# Recognition of an ACT domain by a helical minibinder

A tyrosine stands out from the β-strands of the target, an ACT domain-containing protein from the PVC group. With a nearby leucine, it offers a packing surface bordered by histidines, hydroxyl groups and charged residues.

Target sequence: MATAKTSFAKAVQLTVYIDNRKGTLAALTAFLAKHDVMIQGLTLADTEGHGHVRLIVGETEKARQLIEDSGELVSAREVLVMRTSSHPREFSQLLRVMADRNVNIEYGYSACASGGQQTVVLVPSDMAAALDALAAAGAMEK

Starting design, a 66-residue minibinder: LEALRQEILRPARALAKEKGFSEKDIARMMRKFAYFLGLYNTEKDLRDIGESIVKYIEKQAEKRNS

This is the structural model for those sequences.
């Protein structure tokens, strides 16, 4: 089902606390751009004056250190990144394969695509099981 | 995990007091930390955040002194 066109890898997501009422997202992204940190994926969420940004970046440890040194609250966690064709059936079947192996997805979001493929970030409940499921379905770990 | 969140927050509050932040500023920091800790459900992630919280407090104290 999933073929040589689908790939996956582990990556590190950064999560940064932001105050959503003061333009802190704009400031954070300008800071990263100033230091030549490429943002490859991003999602924002907030509740009652609190917020956070989840980032996939090109130079993760450099970005983490820069954000910490600037005085912002940041954390890192391992995530799953999948690159798959734009065909909705292929993505759906990969999710099905993981679900059949009792891998839950805590959250996910789209990231920058290239070469006509979609890139999706997923946070699985069991990373090892997710990787095994994707490999068993024929996706190529990169 | 709620017990581990409290074991992270308690020393963080003590550190902020040691660094001389006002009670109002400490309360604001604790709400920020509680929000951030609430985003995670594993011991590993919570301990990583505990380290980040300490760095945050120390950096804030440096900024006040500069």
């Amino acid at each position: 089902m999933a073929t040589a066109k689908t790939s996956f890898a582990k990556a590190v997501q950064l999560t940064v606390y932001i105050d959503n009422r003061k333009g802190t997202l704009a400031a954070l992204t300008a800071f990263l751009a100033k230091h030549d940190v490429m943002i490859q994926g991003l999602t924002l969420a907030d509740t009652e004056g609190h917020g956070h940004v989840r980032l996939i970046v090109g130079e993760t440890e450099k970005a983490r250190q820069l954000i910490e040194d600037s005085g912002e609250l940041v954390s890192a966690r391992e995530v799953l990144v999948m690159r798959t064709s734009s065909h909705p059936r292929e993505f759906s079947q990969l999710l099905r394969v993981m679900a059949d192996r009792n891998v839950n997805i805590e959250y996910g979001y789209s990231a920058c695509a290239s070469g006509g493929q979609q890139t999706v970030v997923l946070v699985p409940s069991d990373m090892a099981a997710a990787l095994d499921a994707l490999a068993a379905a024929g996706a190529m770990e990169k | 995990l709620e017990a581990l969140r409290q074991e992270i927050l308690r020393p963080a509050r003590a550190l902020a007091k040691e660094k001389g932040f006002s009670e109002k500023d400490i309360a604001r920091m604790m709400r920020k930390f509680a929000y951030f800790l609430g985003l995670y459900n594993t011991e590993k992630d919570l301990r990583d955040i505990g380290e980040s919280i300490v760095k945050y407090i120390e950096k804030q104290a440096e900024k006040r002194n500069s």

The binder's second helix lies across this pair, target Y17 and L73, while its third helix follows the target from E68 to R77. Every substitution is in the binder. All structures and binding outcomes described here are computational predictions, and none comes from an assay.

## 1. F36→L, Y40→L, I49→H and K63→A

Binder F36 rests on target T15 to Y17 and L73 to S75, and binder Y40 hydrogen-bonds to target T15 and S75. Binder I49 and K63 only graze the target. Engineered into the starting design, these substitutions loosen predicted binding.

Binder L36 covers less surface and L40 forms neither hydrogen bond, although H49 bonds to the target V74 backbone. Losing the aromatic side chains may be responsible, but no substitution is isolated.

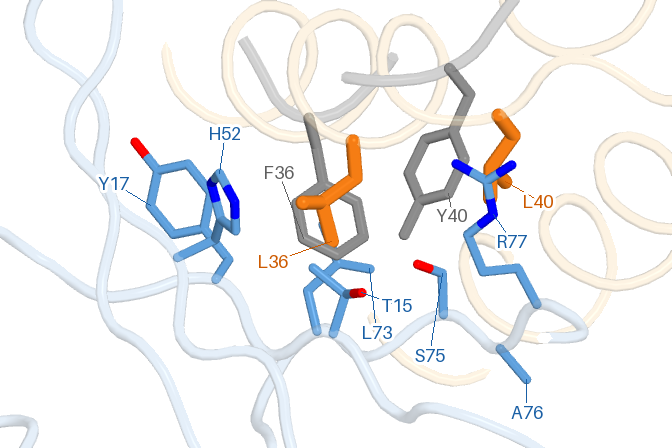
F36→L and Y40→L near target T15, Y17, L73 and S75, with old side chains gray, new ones orange and target residues blue. In every panel, a dashed line is a polar contact in that particular model; the text counts only contacts that most of the models share.

## 2. S52→A

Binder S52, in the third helix, hydrogen-bonds to the backbone of target V74. If S52→A is made, binding is expected to be far poorer.

Alanine packs against target Y17 and L73 to S75, but the binder shifts, and its K32 and Y35 leave target Y17. The serine hydroxyl probably holds the helices in register with the strand.

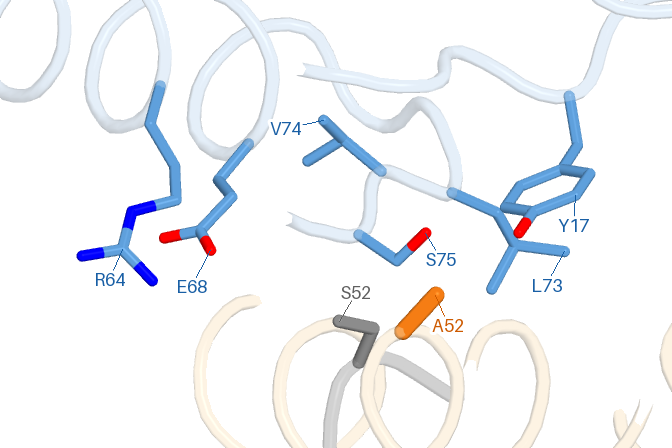
S52→A beside target Y17, L73, V74 and S75.

## 3. Y56→F

Binder Y56, in the third helix, lies against target G71, E72 and L73. The candidate registers no appreciable predicted change from the best design so far, which stays in place whenever there is a tie.

Phenylalanine keeps the same contacts, suggesting that the hydroxyl is dispensable.

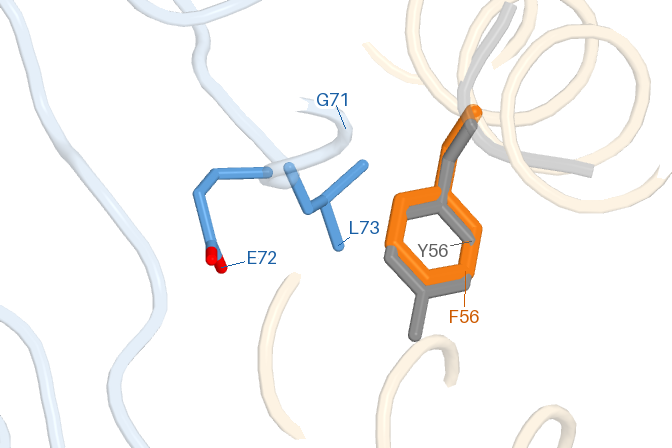
Y56→F against target G71, E72 and L73.

## 4. Y56→T

Here a small polar residue replaces the ring covering target G71 to L73. In the Y56→T variant, predicted binding is about as strong as in the best design so far.

Threonine scarcely reaches that stretch, while binder K59 gains a salt bridge to target D69, which may offset the lost packing.

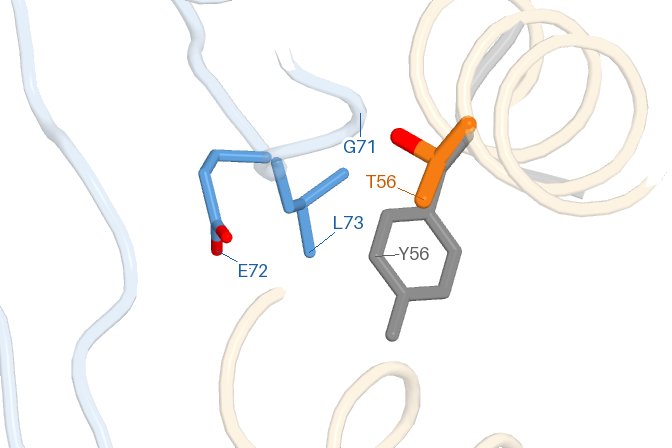
Y56→T beside target G71, E72 and L73.

## 5. R31→Y, Y35→Q, F36→L and Y40→Q

Binder R31 brushes target H50, while binder Y35 packs against target Y17 and H50 to H52, hydrogen-bonding to the last. Binder F36 and Y40 cover the neighboring strands. As a result of these substitutions, much predicted affinity is lost.

Binder Q35 retains only target H50 and binder L36 only target Y17, while Y31 and Q40 make glancing contact. Stripping several rings from the strands is a plausible cause, though their shares cannot be separated.

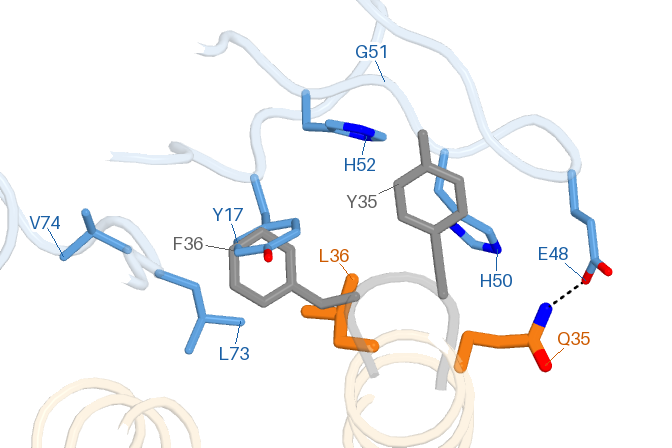
F36→L and Y35→Q near target Y17, H50, H52 and L73.

## 6. K63→R

Binder K63, near the end of the third helix, lightly touches target S70. Following K63→R, predicted binding is essentially unaltered.

Arginine hydrogen-bonds to the backbone of target D69. At the rim, competition from water may leave such a bond worth little.

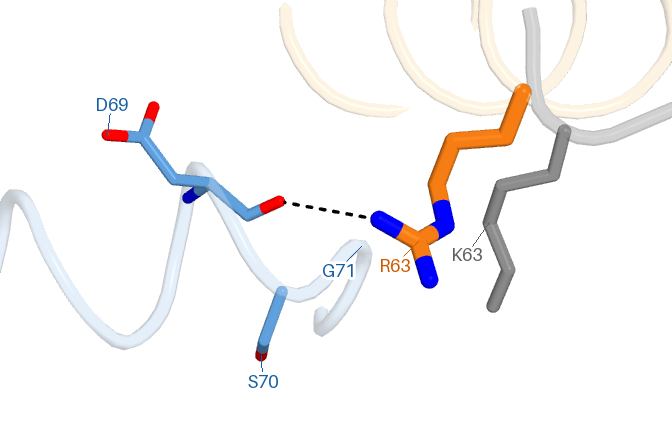
K63→R near target D69, S70 and G71.

## 7. K32→W

Binder K32, in the second helix, leans on target Y17 and L73. Built into the best design so far, K32→W greatly loosens modelled binding.

Tryptophan keeps these partners and adds target I18 and D19. However, binder Y35 loses packing against target G51 and H52, and binder F36 against target V16. The bulky ring appears to unsettle its neighbors.

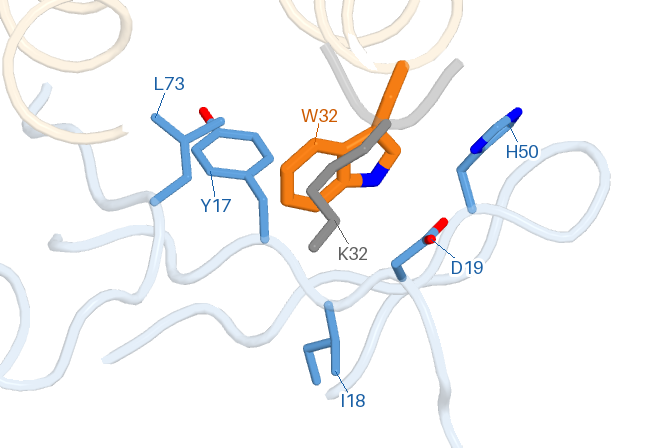
K32→W among target Y17, I18, D19 and L73.

## 8. D48→G

Binder D48, in the third helix, makes marginal contact with target R64 and A76. With D48→G, binding is expected to be better, and this candidate becomes the best design so far.

Glycine has no persistent target contact, and binder K55 now lies near the like-charged target R64. These contacts do not explain the gain.

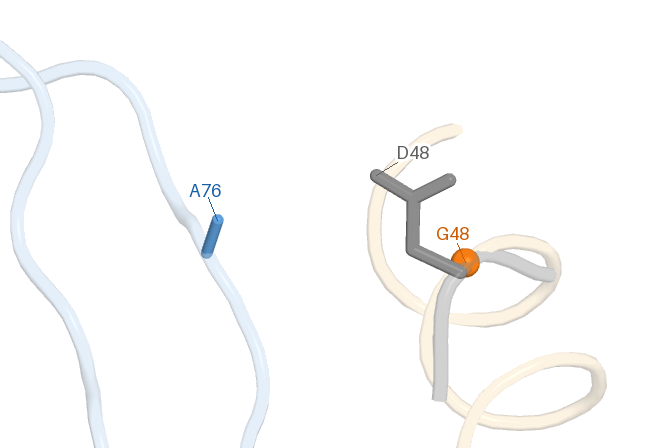
D48→G near target A76.

## 9. Y56→L

Leucine replaces the binder tyrosine that lies along target G71 to L73. The prediction is a large regression from the best design so far.

Leucine touches the same residues, so the contacts offer no explanation. Because threonine is tolerated in an earlier candidate, a simple need for a ring does not fit either.

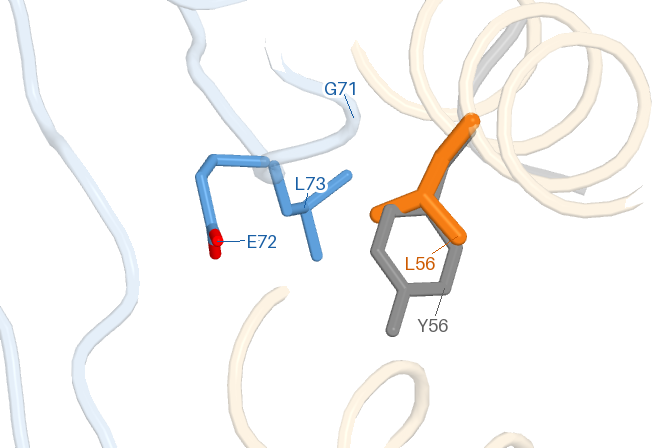
Y56→L against target G71, E72 and L73.

## 10. F33→I, N41→R, S52→F and I53→R

Binder F33 packs against target L73, and binder S52 bonds to the target V74 backbone. Binder N41 and I53 skim target E106 and L73, respectively. In this variant, the computed association is weaker than in the best design so far.

Binder I33 and F52 meet target L73, binder R41 meets target E106, and binder R53 has no lasting partner. Losing the serine's hydrogen bond may contribute, as S52→A suggests, but the other substitutions cloud the attribution.

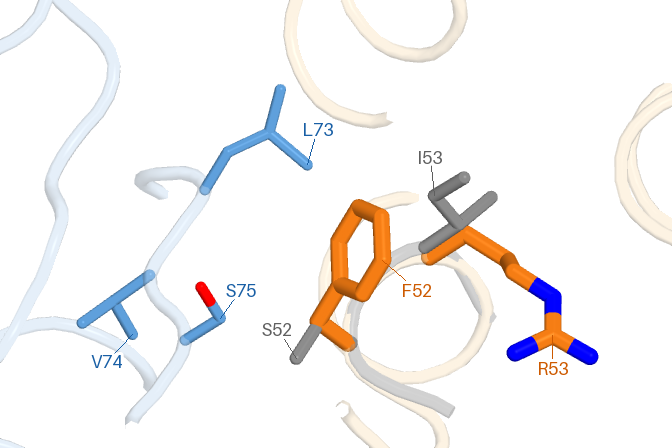
S52→F and I53→R near target L73, V74 and S75.

## 11. Y35→H, F36→W, I49→L and K55→R

Binder Y35 and F36 both press on target Y17. Binder I49 grazes target S75, and binder K55 pairs with target E68. As a result of these substitutions, predicted affinity is neither clearly gained nor lost.

Binder H35 turns to target T47, E48 and H50, while binder W36 and L49 both cover target Y17 and L73. Arginine preserves the salt bridge. The rearranged contacts may balance those given up.

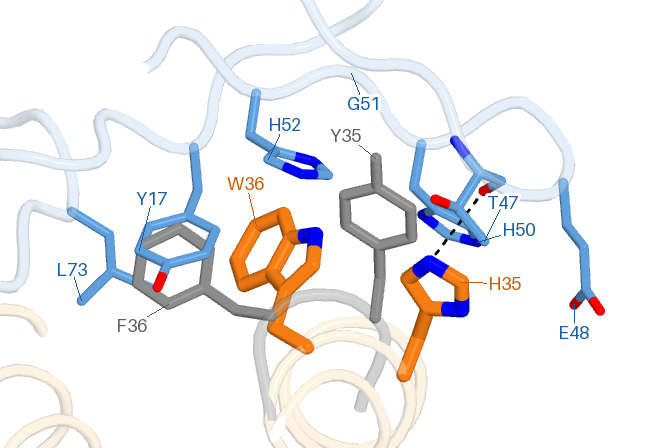
F36→W and Y35→H near target Y17, T47, H50 and L73.

## 12. F33→Y

Binder F33, in the second helix, rests against target L73. Following F33→Y, predicted binding is sharply reduced.

The ring keeps its partner, but binder F36 loses target V16. The added hydroxyl may be poorly accommodated in nonpolar surroundings, although the contact changes are small for so large an effect.

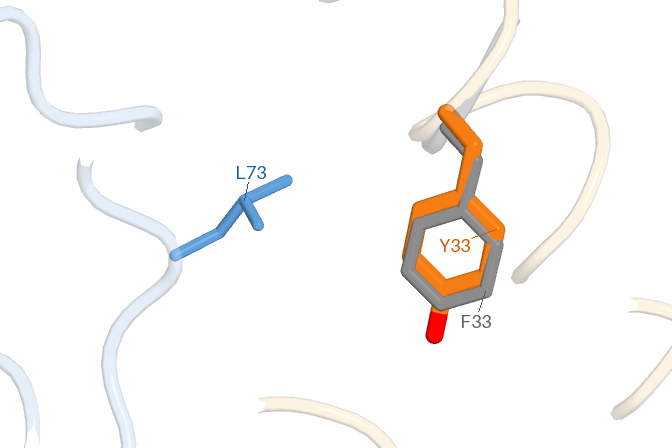
F33→Y beside target L73.

## 13. K32→Y

Tyrosine replaces the binder lysine that spans target Y17 and L73. Introduced into the best design so far, K32→Y markedly loosens predicted binding.

The new ring packs only against target Y17. Taken with K32→W, this suggests that a slender, flexible chain, or its positive charge, suits the position better than an aromatic group.

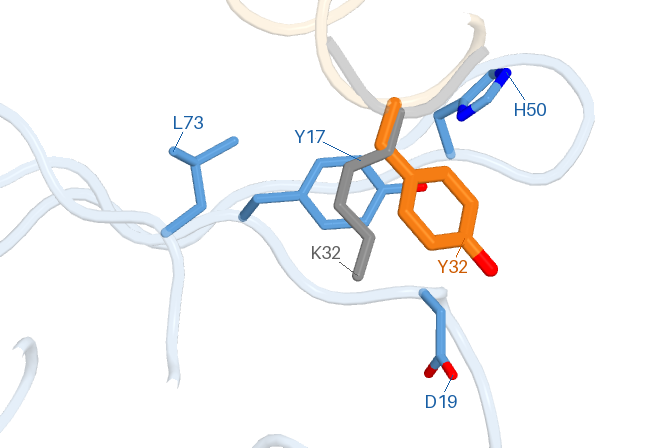
K32→Y near target Y17, D19, H50 and L73.

## 14. I53→M

Binder I53, in the third helix, only just reaches target L73. If I53→M is made, binding is expected to be comparable.

Methionine makes equally slight contact, so exchanging these hydrophobic residues probably matters little to the interface.

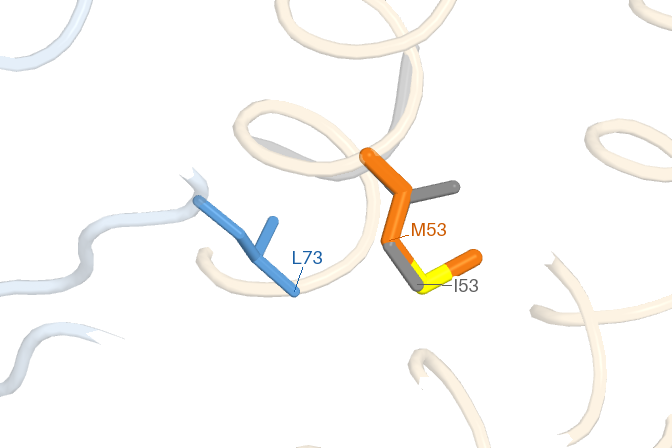
I53→M near target L73.

## 15. K63→I

In the best design so far, binder K63 hydrogen-bonds to the backbone of target S70. The K63→I candidate is a predicted improvement, and the substitution is carried forward alongside D48→G.

Isoleucine gives up that bond and merely brushes target S70 and G71. As with arginine, a hydrogen bond here seems to count for little, but the contacts leave the gain unexplained.

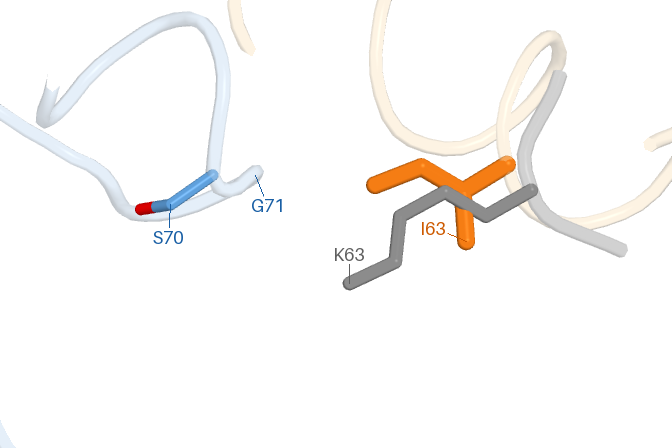
K63→I beside target S70 and G71.

## 16. Y35→L

Binder Y35, in the second helix, sits against target Y17, H50, G51 and H52, with a hydrogen bond to H52. In the Y35→L variant, modelled binding is far weaker than in the best design so far.

Leucine retains only target H50. It probably lacks the flat surface and polar group needed to engage this histidine-rich patch.

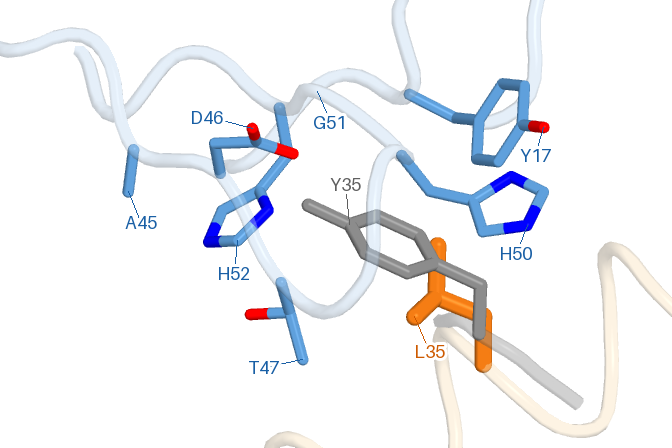
Y35→L among target Y17, H50, G51 and H52.

## 17. D45→N

Binder D45, early in the third helix, forms a salt bridge with target R77. As a result of D45→N, computed affinity stays about the same.

The neutral amide hardly contacts the arginine. The original attraction may do little more than repay the cost of taking both charges from water.

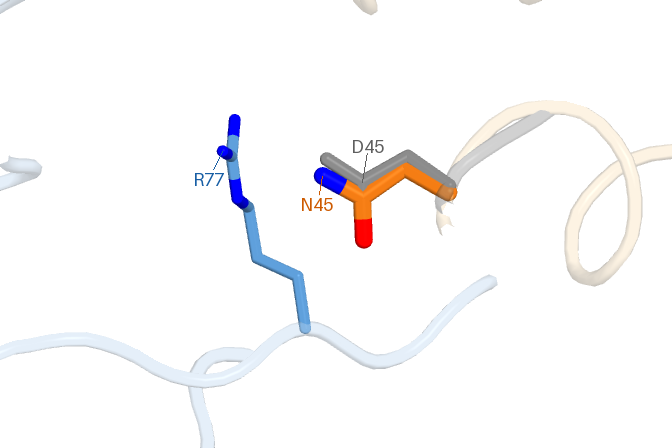
D45→N near target R77.

## 18. R31→D, Y40→F, G48→D and I49→T

Binder R31 and I49 graze target H50 and S75, respectively, and binder G48 has no regular partner. The binder's loop residue Y40 hydrogen-bonds to target T15 and S75 and leans on R77. Following these substitutions, predicted binding is enhanced, and all are kept.

Binder D31 hydrogen-bonds to target H50, and binder T49 to target S75. Binder F40 packs against target T15, S75 and R77, while the restored D48 remains marginal. Threonine may take over part of the tyrosine hydroxyl's role, but the gain can be credited only to the group.

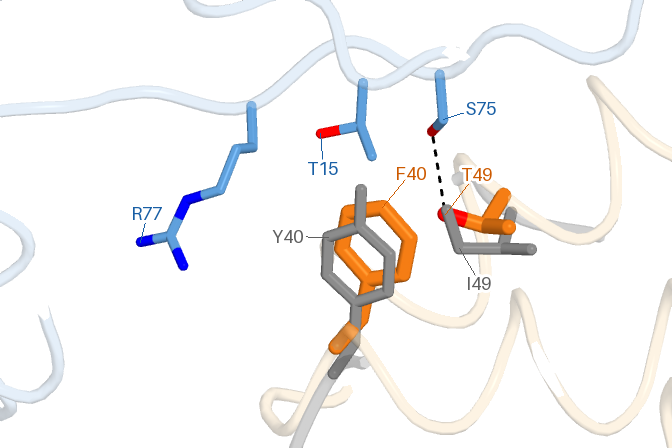
Y40→F and I49→T against target T15, S75 and R77.

## What the target asks of a binder

The best design overall is candidate 18. It differs from the start by R31→D, Y40→F, I49→T and K63→I, and is predicted to bind far better, with a confidently modelled interface.

Final sequence: LEALRQEILRPARALAKEKGFSEKDIARMMDKFAYFLGLFNTEKDLRDTGESIVKYIEKQAEIRNS

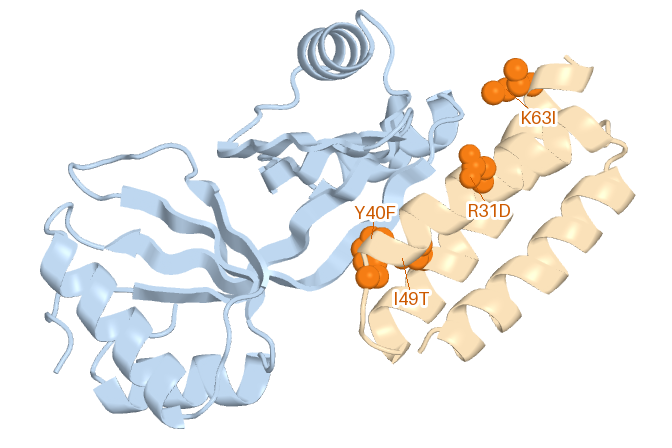
The final complex, with the target pale blue, the binder pale orange and side chains that differ from the start as orange spheres.

The predictions favor a closely fitted center over target Y17 and L73. On the binder, this means a slender lysine at 32, phenylalanine at 33, a ring able to hydrogen-bond at 35, and serine at 52 to engage the target V74 backbone. Aromatic residues at binder positions 36 and 40 also appear preferred, as do short hydrogen-bonding side chains at 31 and 49, although this evidence comes only from combined substitutions.

At the binder's rim, the predictions favor isoleucine over lysine at 63 and are largely indifferent to the salt bridge at 45. Position 56 accepts tyrosine, phenylalanine or threonine. They disfavor leucine at 35 or 56, aromatic bulk at 32, an added hydroxyl at 33 and removal of the hydroxyl at 52.